# Mutating a minibinder against an HTH hxlR-type domain-containing protein

The target was an HTH hxlR-type domain-containing protein.

Target sequence: MDKITTVAAKPYTEEGLCPRFAKIFSILGKKWNGLIIEALLKNGTQRFKELAAMVPACSDRVLVERLRELESENFVERVTHDDSALIEYRLTARGASLQPVMTDIHHWADEWITPEECNE

Starting minibinder sequence: PRRRRSRAERLALFAARLLQRSKDRQIAAVRRRAARGDSRRAERLVERIEDWHIVIMARLDDDPERNEQLLERKVRRLAARAGAEDRFRRVVAQ

Structure prediction before any mutation:
């Protein structure tokens, strides 16, 4: 046995984490972003009002801010029409490719999150 | 062949044009002020104006086929504030 026994695992630091992994969690870890992406994965293209109804605790002011940020990161795009005032949002190919990740999160949540925890 | 717009669609488009002009004027005013002062503060204000414009636009199209009277009242108020009452009356008369 020739390993260092007192330093079993190095402390995690920002330098020790993968920058790409840290980047995606700076997006998915922001309140509402995961739920907005999930709503669009589940329902496809949505009007702003429909998204707001899917995440009712999120105010309009915060929701528009989150959508702008997701647009800037190329996860979401705004869909407008020349002959209509209709504004919709949909996932980009990048955003839609998160489906397997969200599916795994669902599987984990089904195993580890109790119904009682969701009532709070 | 071009599809004829409903009255609700015409009202929504008219309102969208008024709101776009209002947004553009607000942003221009903020940027004129920034030429005399703090450009970072001005950029944050422009972003807030743009965000609010999106919210107003998105809530304007609140199922116009089902609640045209509510849409017309909202658009009438917008036109009055913008000094566009004559143009509003032409849209309604179509």
């Amino acid at each position: 046995m020739d390993k260092i026994t007192t330093v079993a695992a190095k402390p995690y630091t920002e330098e020790g984490l993968c920058p790409r992994f840290a980047k995606i969690f700076s997006i998915l870890g922001k309140k509402w972003n995961g739920l907005i992406i999930e709503a669009l994965l589940k329902n496809g293209t949505q009007r702003f009002k429909e998204l707001a109804a899917m995440v009712p605790a999120c105010s309009d002011r915060v929701l528009v801010e989150r959508l702008r940020e997701l647009e800037s990161e190329n996860f979401v795009e705004r869909v407008t029409h020349d002959d209509s005032a209709l504004i919709e949002y949909r996932l980009t190919a990048r955003g839609a490719s998160l489906q397997p990740v969200m599916t795994d999160i669902h599987h984990w949540a089904d195993e580890w999150i109790t119904p009682e925890e969701c009532n709070e | 062949p071009r599809r004829r717009r409903s009255r609700a669609e015409r009202l929504a488009l008219f309102a969208a044009r008024l709101l776009q002009r209002s947004k553009d004027r607000q942003i221009a005013a903020v940027r004129r002020r920034a030429a005399r002062g703090d450009s970072r503060r001005a950029e944050r204000l422009v972003e807030r104006i743009e965000d609010w414009h999106i919210v107003i636009m998105a809530r304007l199209d609140d199922d116009p086929e089902r609640n045209e009277q509510l849409l017309e009242r909202k658009v009438r108020r917008l036109a009055a504030r913008a000094g566009a009452e004559d143009r509003f009356r032409r849209v309604v008369a179509q």

All structures and binding effects described here were predicted, and none was measured.

## 1. Met57Gln

Met57, on the binder's second helix, lay against Ala85 and Ile87 in a target loop. With glutamine there, predicted affinity was higher than for the starting design, and this variant became the reference, the design on which further mutations were made. Gln57 kept the Ile87 contact and hydrogen-bonded to the backbone of Ala85. An amide of about methionine's length probably suited a loop with exposed main-chain groups.

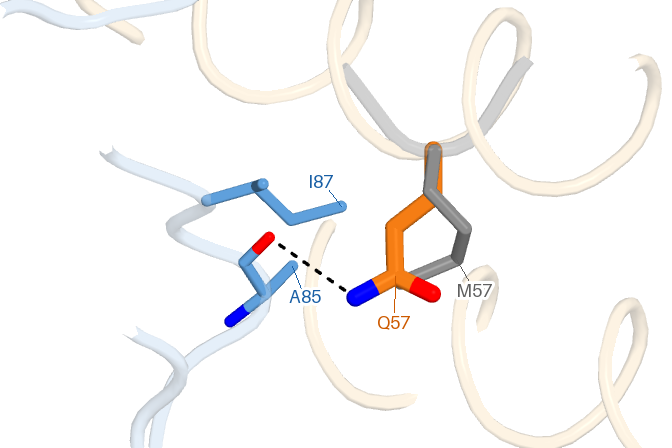
Met57Gln beside target Ala85 and Ile87, with the old side chain in gray, the new one in orange and target residues in blue. The close-ups each come from a single predicted structure, whose polar contacts are dashed; the description keeps to bonds found in a majority of the models.

## 2. Arg59His

Binder Arg59, on the same helix, formed a salt bridge with target Asp60. The Arg59His variant looked like neither a better nor a worse binder in the prediction, so the reference stood. Histidine only grazed target Lys49 and Asp60, while binder Asp61 and Asp62 picked up salt bridges to target Arg47 and Lys49, respectively. Either the original bridge was worth little or these made up for it.

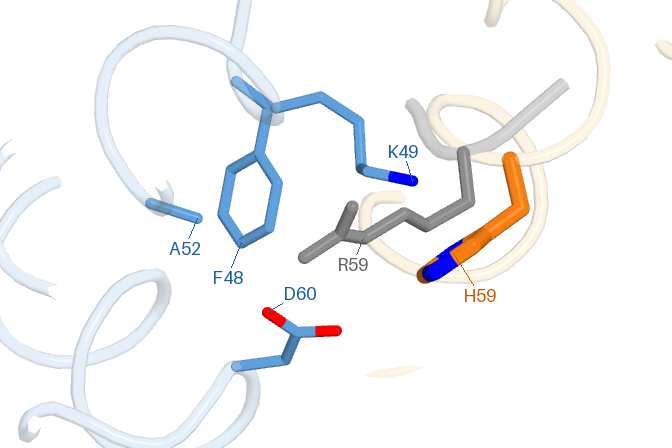
Arg59His with target Phe48, Lys49, Ala52 and Asp60.

## 3. Val55Leu

Val55, in the binder's second helix, rested on Asp60 and Val64 of a target helix. With Val55Leu, predicted binding came out weaker than for the reference. Leucine also reached target Arg61, and binder Asp61 gained a salt bridge to target Arg47, but binder Arg59 lost its bridge to Asp60. The longer side chain may have disturbed a close fit between the helices.

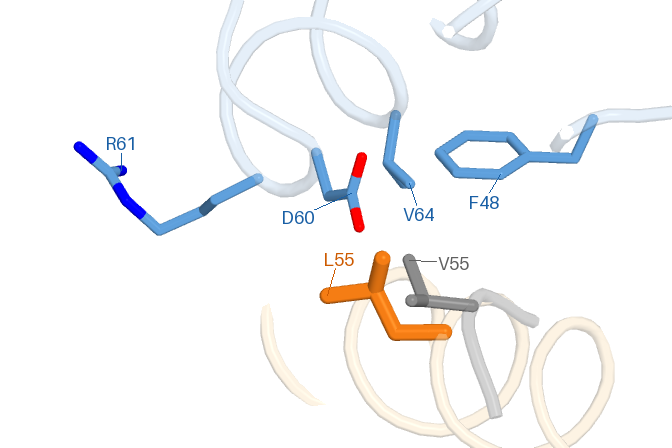
Val55Leu among target Phe48, Asp60, Arg61 and Val64.

## 4. Ala58Met

A turn further along, binder Ala58 sat against target Phe48. Carrying Ala58Met, the binder was severely impaired in predicted binding. It could not be placed on the target with confidence, so there were no new contacts to read. Plausibly the space beside the aromatic ring had room for a methyl group and little more.

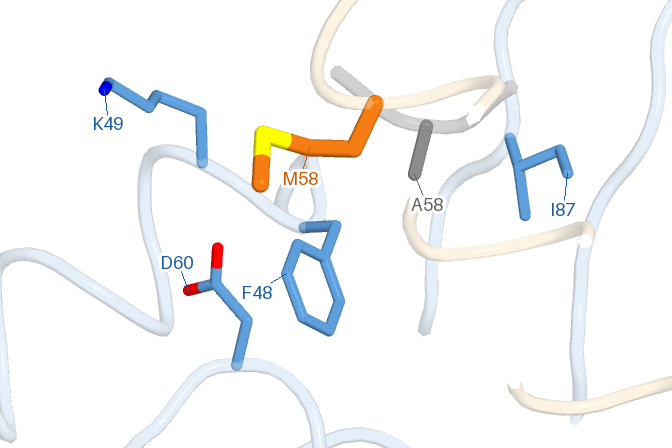
Ala58Met with target Phe48, Lys49, Asp60 and Ile87.

## 5. Ile54Gln

Ile54, on the binder's second helix, touched both Val64 in a target helix and Arg78 in a target strand. The Ile54Gln variant had far lower computed affinity than the reference. Glutamine stayed on Val64 and hydrogen-bonded to target Tyr89, but it left Arg78, and binder Gln57 lost its bond to the target's Ala85 backbone. The new polar contact was apparently a poor trade for branched, nonpolar packing.

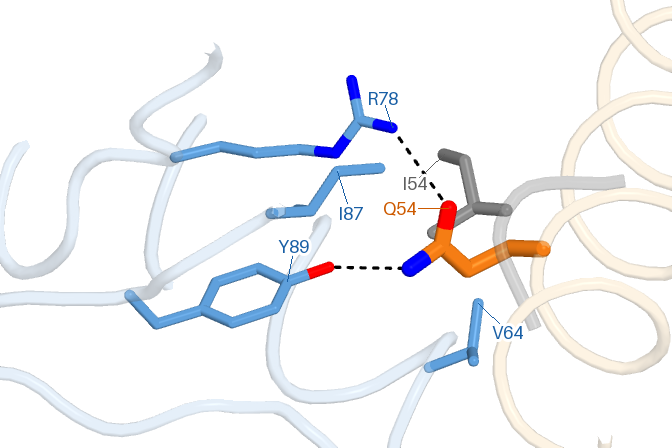
Ile54Gln among target Val64, Arg78, Ile87 and Tyr89.

## 6. Glu9Asp and Pro64Ala

Neither Glu9 in the binder's first helix nor Pro64 in its second had a lasting contact with the target. The variant with Glu9Asp and Pro64Ala looked like a better binder in the model and became the reference. The new residues made no steady contact either, so the contacts did not explain the gain. Removing a proline may have steadied the helix, but neither mutation was tested alone.

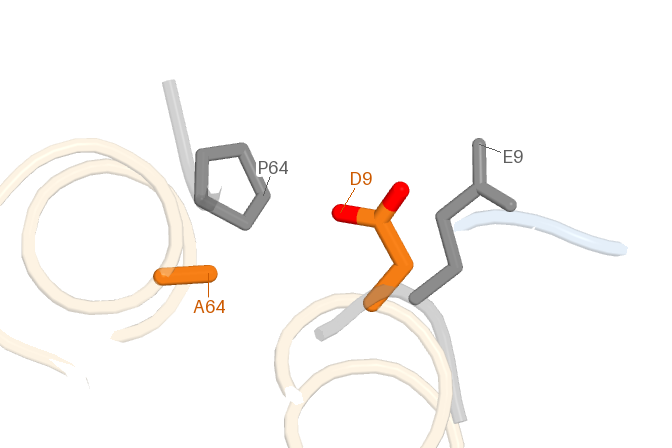
Glu9Asp and Pro64Ala, with no target residue near enough to be drawn.

## 7. Leu13Gln and Val55Phe

Leu13, on the binder's first helix, leaned on target loop residues Asp83 and Ser84, while binder Val55 met target Asp60 and Val64. With Leu13Gln and Val55Phe, modelled binding came out far weaker, and no reliable arrangement of the complex emerged. Crowding by phenylalanine would fit the earlier leucine result at position 55, though the loss of a nonpolar side chain at 13 could also have mattered.

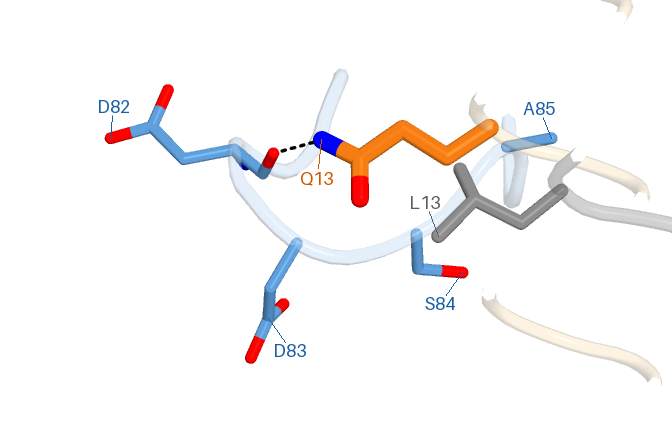
Leu13Gln beside target Asp82, Asp83, Ser84 and Ala85.

## 8. Ala58Tyr and Asp62Tyr

Binder Ala58 and Asp62, a helical turn apart, touched target Phe48 and Lys49, respectively. Carrying tyrosine at both positions, the binder was predicted to be greatly impaired relative to the reference. Its position on the target was uncertain. Bulk at 58 was a likely cause, given Ala58Met, but the effect of Asp62Tyr could not be separated.

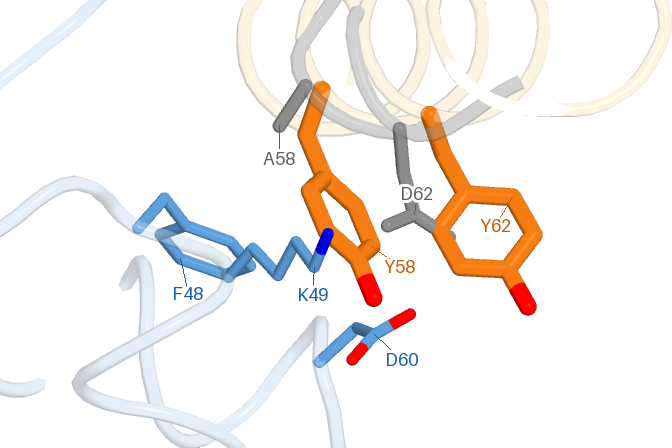
Ala58Tyr and Asp62Tyr with target Phe48, Lys49 and Asp60.

## 9. Asp51Asn

Asp51, in the binder's second helix, lay against target Val64 and Arg68 and formed a salt bridge with the arginine. For Asp51Asn, predicted affinity was lower than for the reference. Asparagine retained Val64 and hydrogen-bonded to Arg68, while binder Glu50 took up packing and a salt bridge with that arginine. Because asparagine is so close to aspartate in shape, the result suggested that the charge mattered at this exact position and a neighbour could not fully stand in.

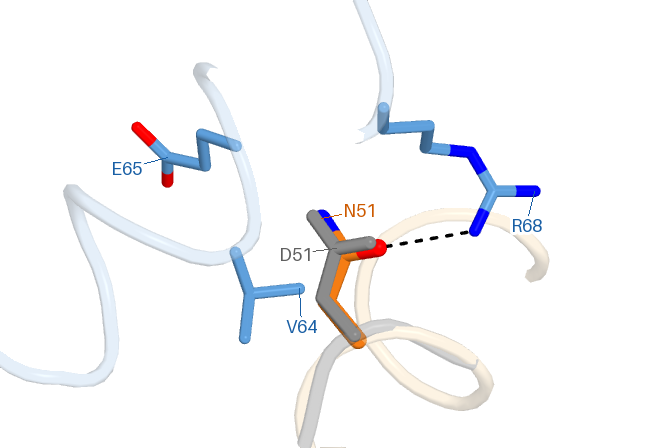
Asp51Asn with target Val64, Glu65 and Arg68.

## 10. Ile54Trp and Arg59Tyr

Binder Ile54 contacted target Val64 and Arg78, and binder Arg59 paired with target Asp60. The variant combining Ile54Trp and Arg59Tyr looked like a much worse binder in the prediction, which gave no trustworthy bound structure. Since position 59 had tolerated histidine, an oversized tryptophan at 54 was the likelier culprit, although tyrosine could not be cleared.

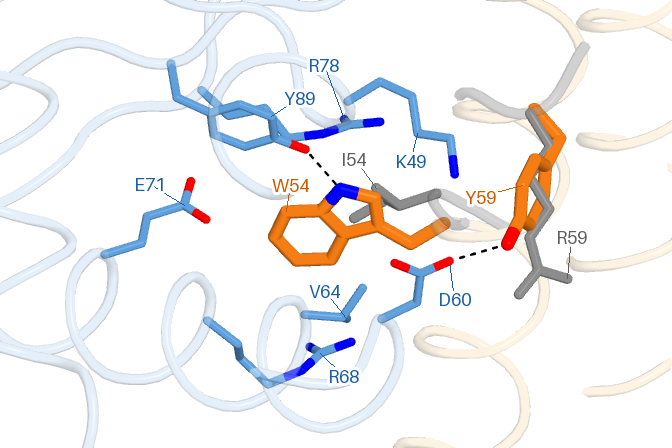
Ile54Trp and Arg59Tyr with target residues including Lys49, Asp60, Val64, Arg78 and Tyr89.

## 11. Leu13Trp and Ile54Leu

In the reference, binder Leu13 covered target Asp83 and Ser84, and binder Ile54 spanned target Val64 and Arg78. With Leu13Trp and Ile54Leu, computed binding came out much weaker. Both new residues kept those partners, with tryptophan adding target Asp82 and leucine adding target Ile87, but binder Asp51 no longer packed against target Arg68. Either change of shape could have unsettled the second helix, despite the wider reach.

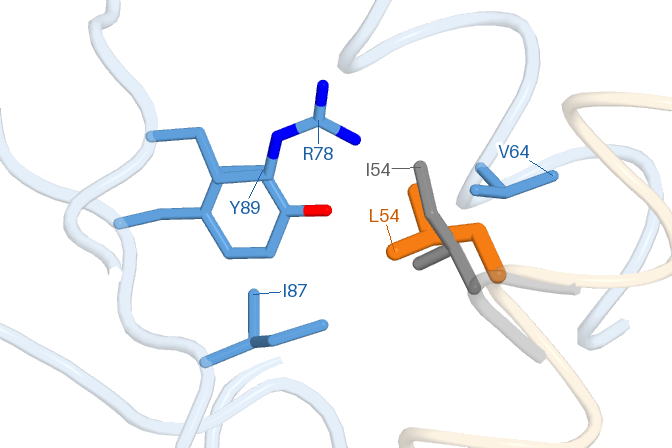
Ile54Leu among target Val64, Arg78, Ile87 and Tyr89.

## 12. Asp51Thr and Gln57Met

Asp51Thr replaced the binder aspartate that engaged target Val64 and Arg68, and Gln57Met reverted the glutamine that held target Ala85 and Ile87. Carrying both, the binder lost a great deal of predicted affinity. Thr51 offered only a hydrogen bond to Arg68, and Met57 touched only Ile87. Binder Ile54 now packed against Arg68 while binder Glu47 ceased to, and binder Glu65 bridged to target Lys49. Removing the charge at 51 and the amide at 57 probably both contributed.

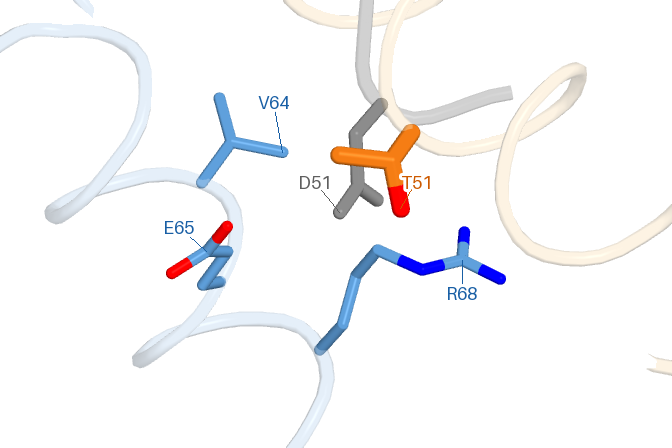
Asp51Thr with target Val64, Glu65 and Arg68.

## 13. Arg59His

Binder Arg59, still salt-bridged to target Asp60, was again changed to histidine, now with Asp9 and Ala64 in the binder. Predicted affinity was similar to that of the reference, which was retained. This time histidine hydrogen-bonded to Asp60, again suggesting that a full positive charge was dispensable here.

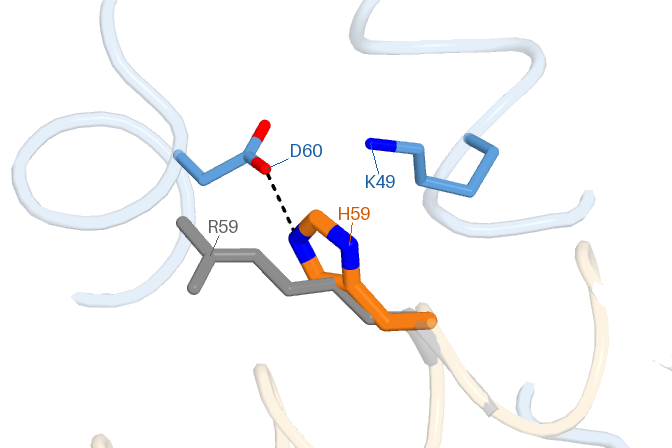
Arg59His beside target Lys49 and Asp60.

## 14. Glu65Gln

The binder's Glu65, on its second helix, formed a salt bridge with Arg47 in a target loop. The Glu65Gln variant looked like a better binder in the model and became the reference. Glutamine rested against Arg47 without the charge pairing. Binder Asp61 also bridged to that arginine, so another carboxylate may have been redundant, and costly so near the binder's own Asp61 and Asp62.

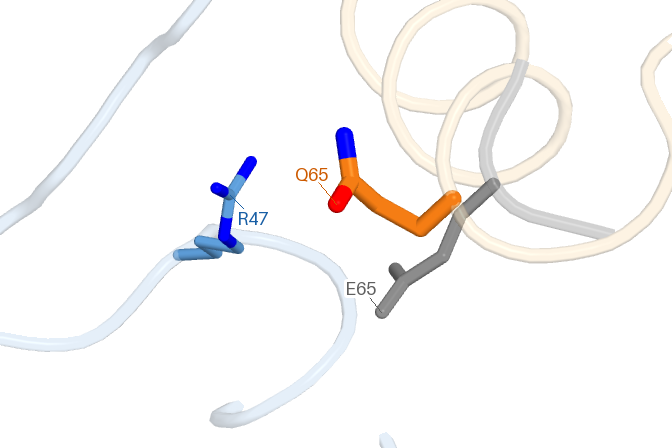
Glu65Gln beside target Arg47.

## 15. Arg5Leu and Asp51Thr

Arg5, in a binder loop, hydrogen-bonded to the backbone of target Asp83. Binder Asp51 touched target Val64 and paired with Arg68, close to the like charge of target Glu65. With Arg5Leu and Asp51Thr, predicted binding came out far weaker. Leucine scarcely reached Asp83, and threonine kept only Val64. Packing against Arg68 passed from binder Glu47 to Glu50 and Ile54, and binder Gln57 no longer lay against target Ala85. The lost salt bridge was a likely cause, though perhaps not the only one.

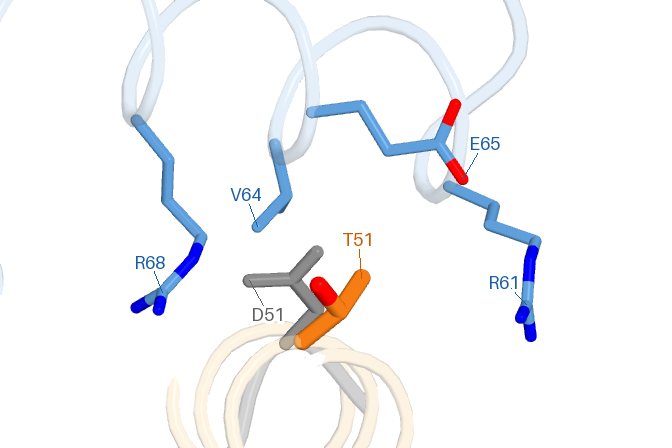
Asp51Thr among target Arg61, Val64, Glu65 and Arg68.

## 16. Glu50Lys

Glu50, on the binder's second helix, had no persistent target contact in the reference. Carrying Glu50Lys, the binder was essentially unchanged in predicted binding, and the mutation was not kept. Lysine found no steady partner either, which probably explained why a charge reversal was tolerated right next to binder Asp51.

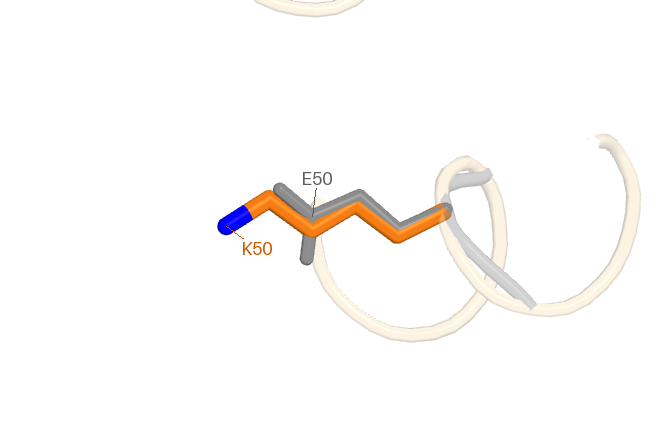
Glu50Lys, with no target residue near enough to be drawn.

## 17. Arg5Leu and Asp61Ser

Binder Arg5 bonded to the target's Asp83 backbone, while Asp61, on the second helix, paired with target Arg47 and touched Leu86. The variant with Arg5Leu and Asp61Ser had far lower predicted affinity than the reference. Leucine lay against Asp83, and serine touched target Ile87 and hydrogen-bonded to the backbone there and at Ala85. Binder Gln57 lost its hold on Ala85 altogether. Serine may have competed with it for the loop while giving up a salt bridge, but Arg5Leu could have shared the blame.

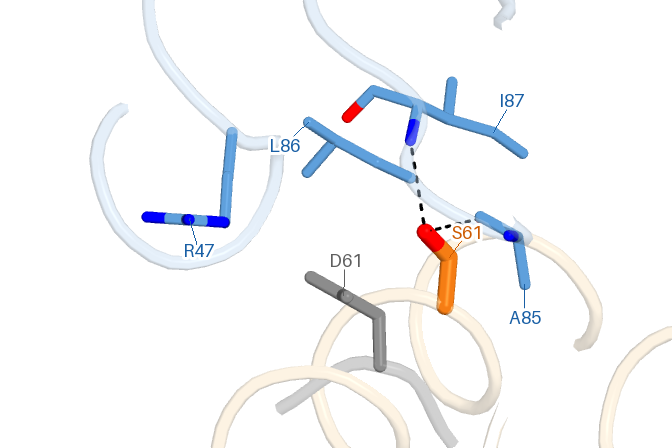
Asp61Ser with target Arg47, Ala85, Leu86 and Ile87.

## 18. Asp51Thr and Arg66Asp

Binder Asp51 engaged target Val64 and Arg68, whereas Arg66, further along the helix, had no regular target partner. The variant with Asp51Thr and Arg66Asp looked like a far worse binder in the prediction. Thr51 touched Val64 and hydrogen-bonded to Arg68, and Asp66 formed salt bridges with target Arg47 and Lys49.

The binder also shifted. Its Asp9 met target Ser84 and Ala85 and its Glu50 bridged to Arg68, while its Arg5 and Leu13 let go of target Asp83 and its Glu47 stopped packing against Arg68. Moving the negative charge along the helix may have pulled the binder out of register.

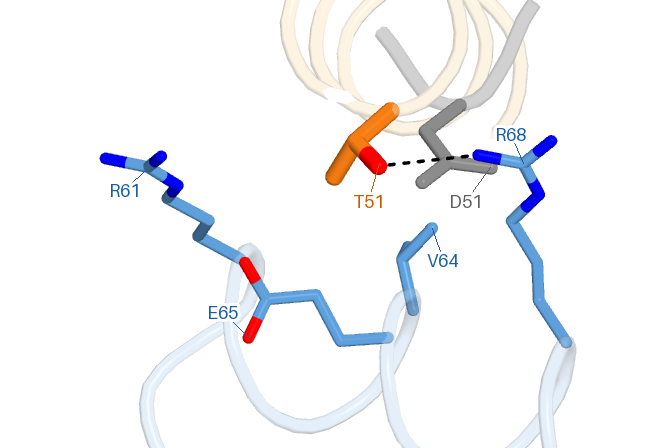
Asp51Thr with target Arg61, Val64, Glu65 and Arg68.

## 19. Val55Leu

Binder Val55, still seated on target Asp60 and Val64, was changed to leucine in the current reference. With Val55Leu, modelled binding again came out weaker. Leucine added target Phe48, but binder Gln57 lost its packing against target Ala85, and binder Arg59 drew away from target Lys49 and Asp60. As Arg59His had given up the Asp60 salt bridge at no evident cost, a poorer overall fit seemed a better explanation than that lost bridge alone.

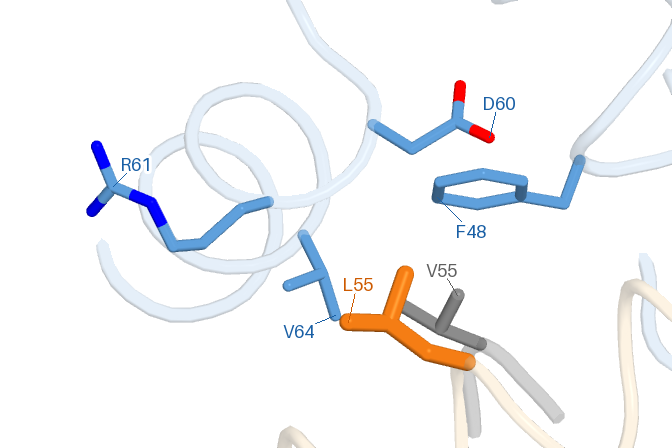
Val55Leu with target Phe48, Asp60, Arg61 and Val64.

## The final design and what the target wants

The best design was variant 14, which carried Glu9Asp, Met57Gln, Pro64Ala and Glu65Gln. It was predicted to bind far better than the starting design, and its interface was modelled with confidence.

Final sequence: PRRRRSRADRLALFAARLLQRSKDRQIAAVRRRAARGDSRRAERLVERIEDWHIVIQARLDDDAQRNEQLLERKVRRLAARAGAEDRFRRVVAQ

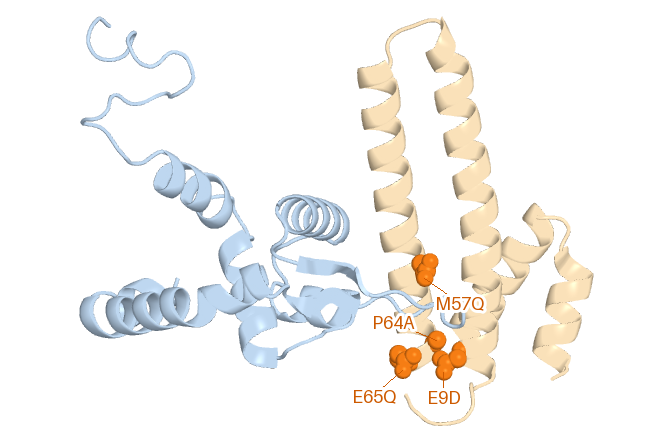
The whole final complex, with the target in pale blue, the binder in pale orange and the side chains that differ from the start as orange spheres.

The predictions favored a binder whose second helix laid compact, nonpolar side chains on the target: Ile54 on target Val64 and Arg78, Val55 on target Asp60 and Val64, and Ala58 on target Phe48. Every variant that altered one of these fared worse. Single mutations argued against extra bulk at 55 or 58 and against a polar side chain at 54, while the case against aromatics came only from paired mutations.

Around that core, the predictions favored precisely placed polar groups. Binder position 51 did best with an aspartate facing target Arg68, and 57 with a glutamine reaching the backbone of target Ala85. Beside target Arg47, a neutral glutamine was preferred to glutamate at binder position 65. Binder Asp61 on that same arginine, and binder Arg5 and Leu13 on the target's Asp83 loop, seemed worth keeping, though they were changed only in pairs. Binder Asp9 and Ala64 helped as a pair without steady target contact, and there was latitude for lysine at 50 and histidine at 59.

What the predictions discouraged was crowding the core, neutralizing position 51, or buying new contacts at the expense of the existing fit against target Arg68 and the Ala85 loop.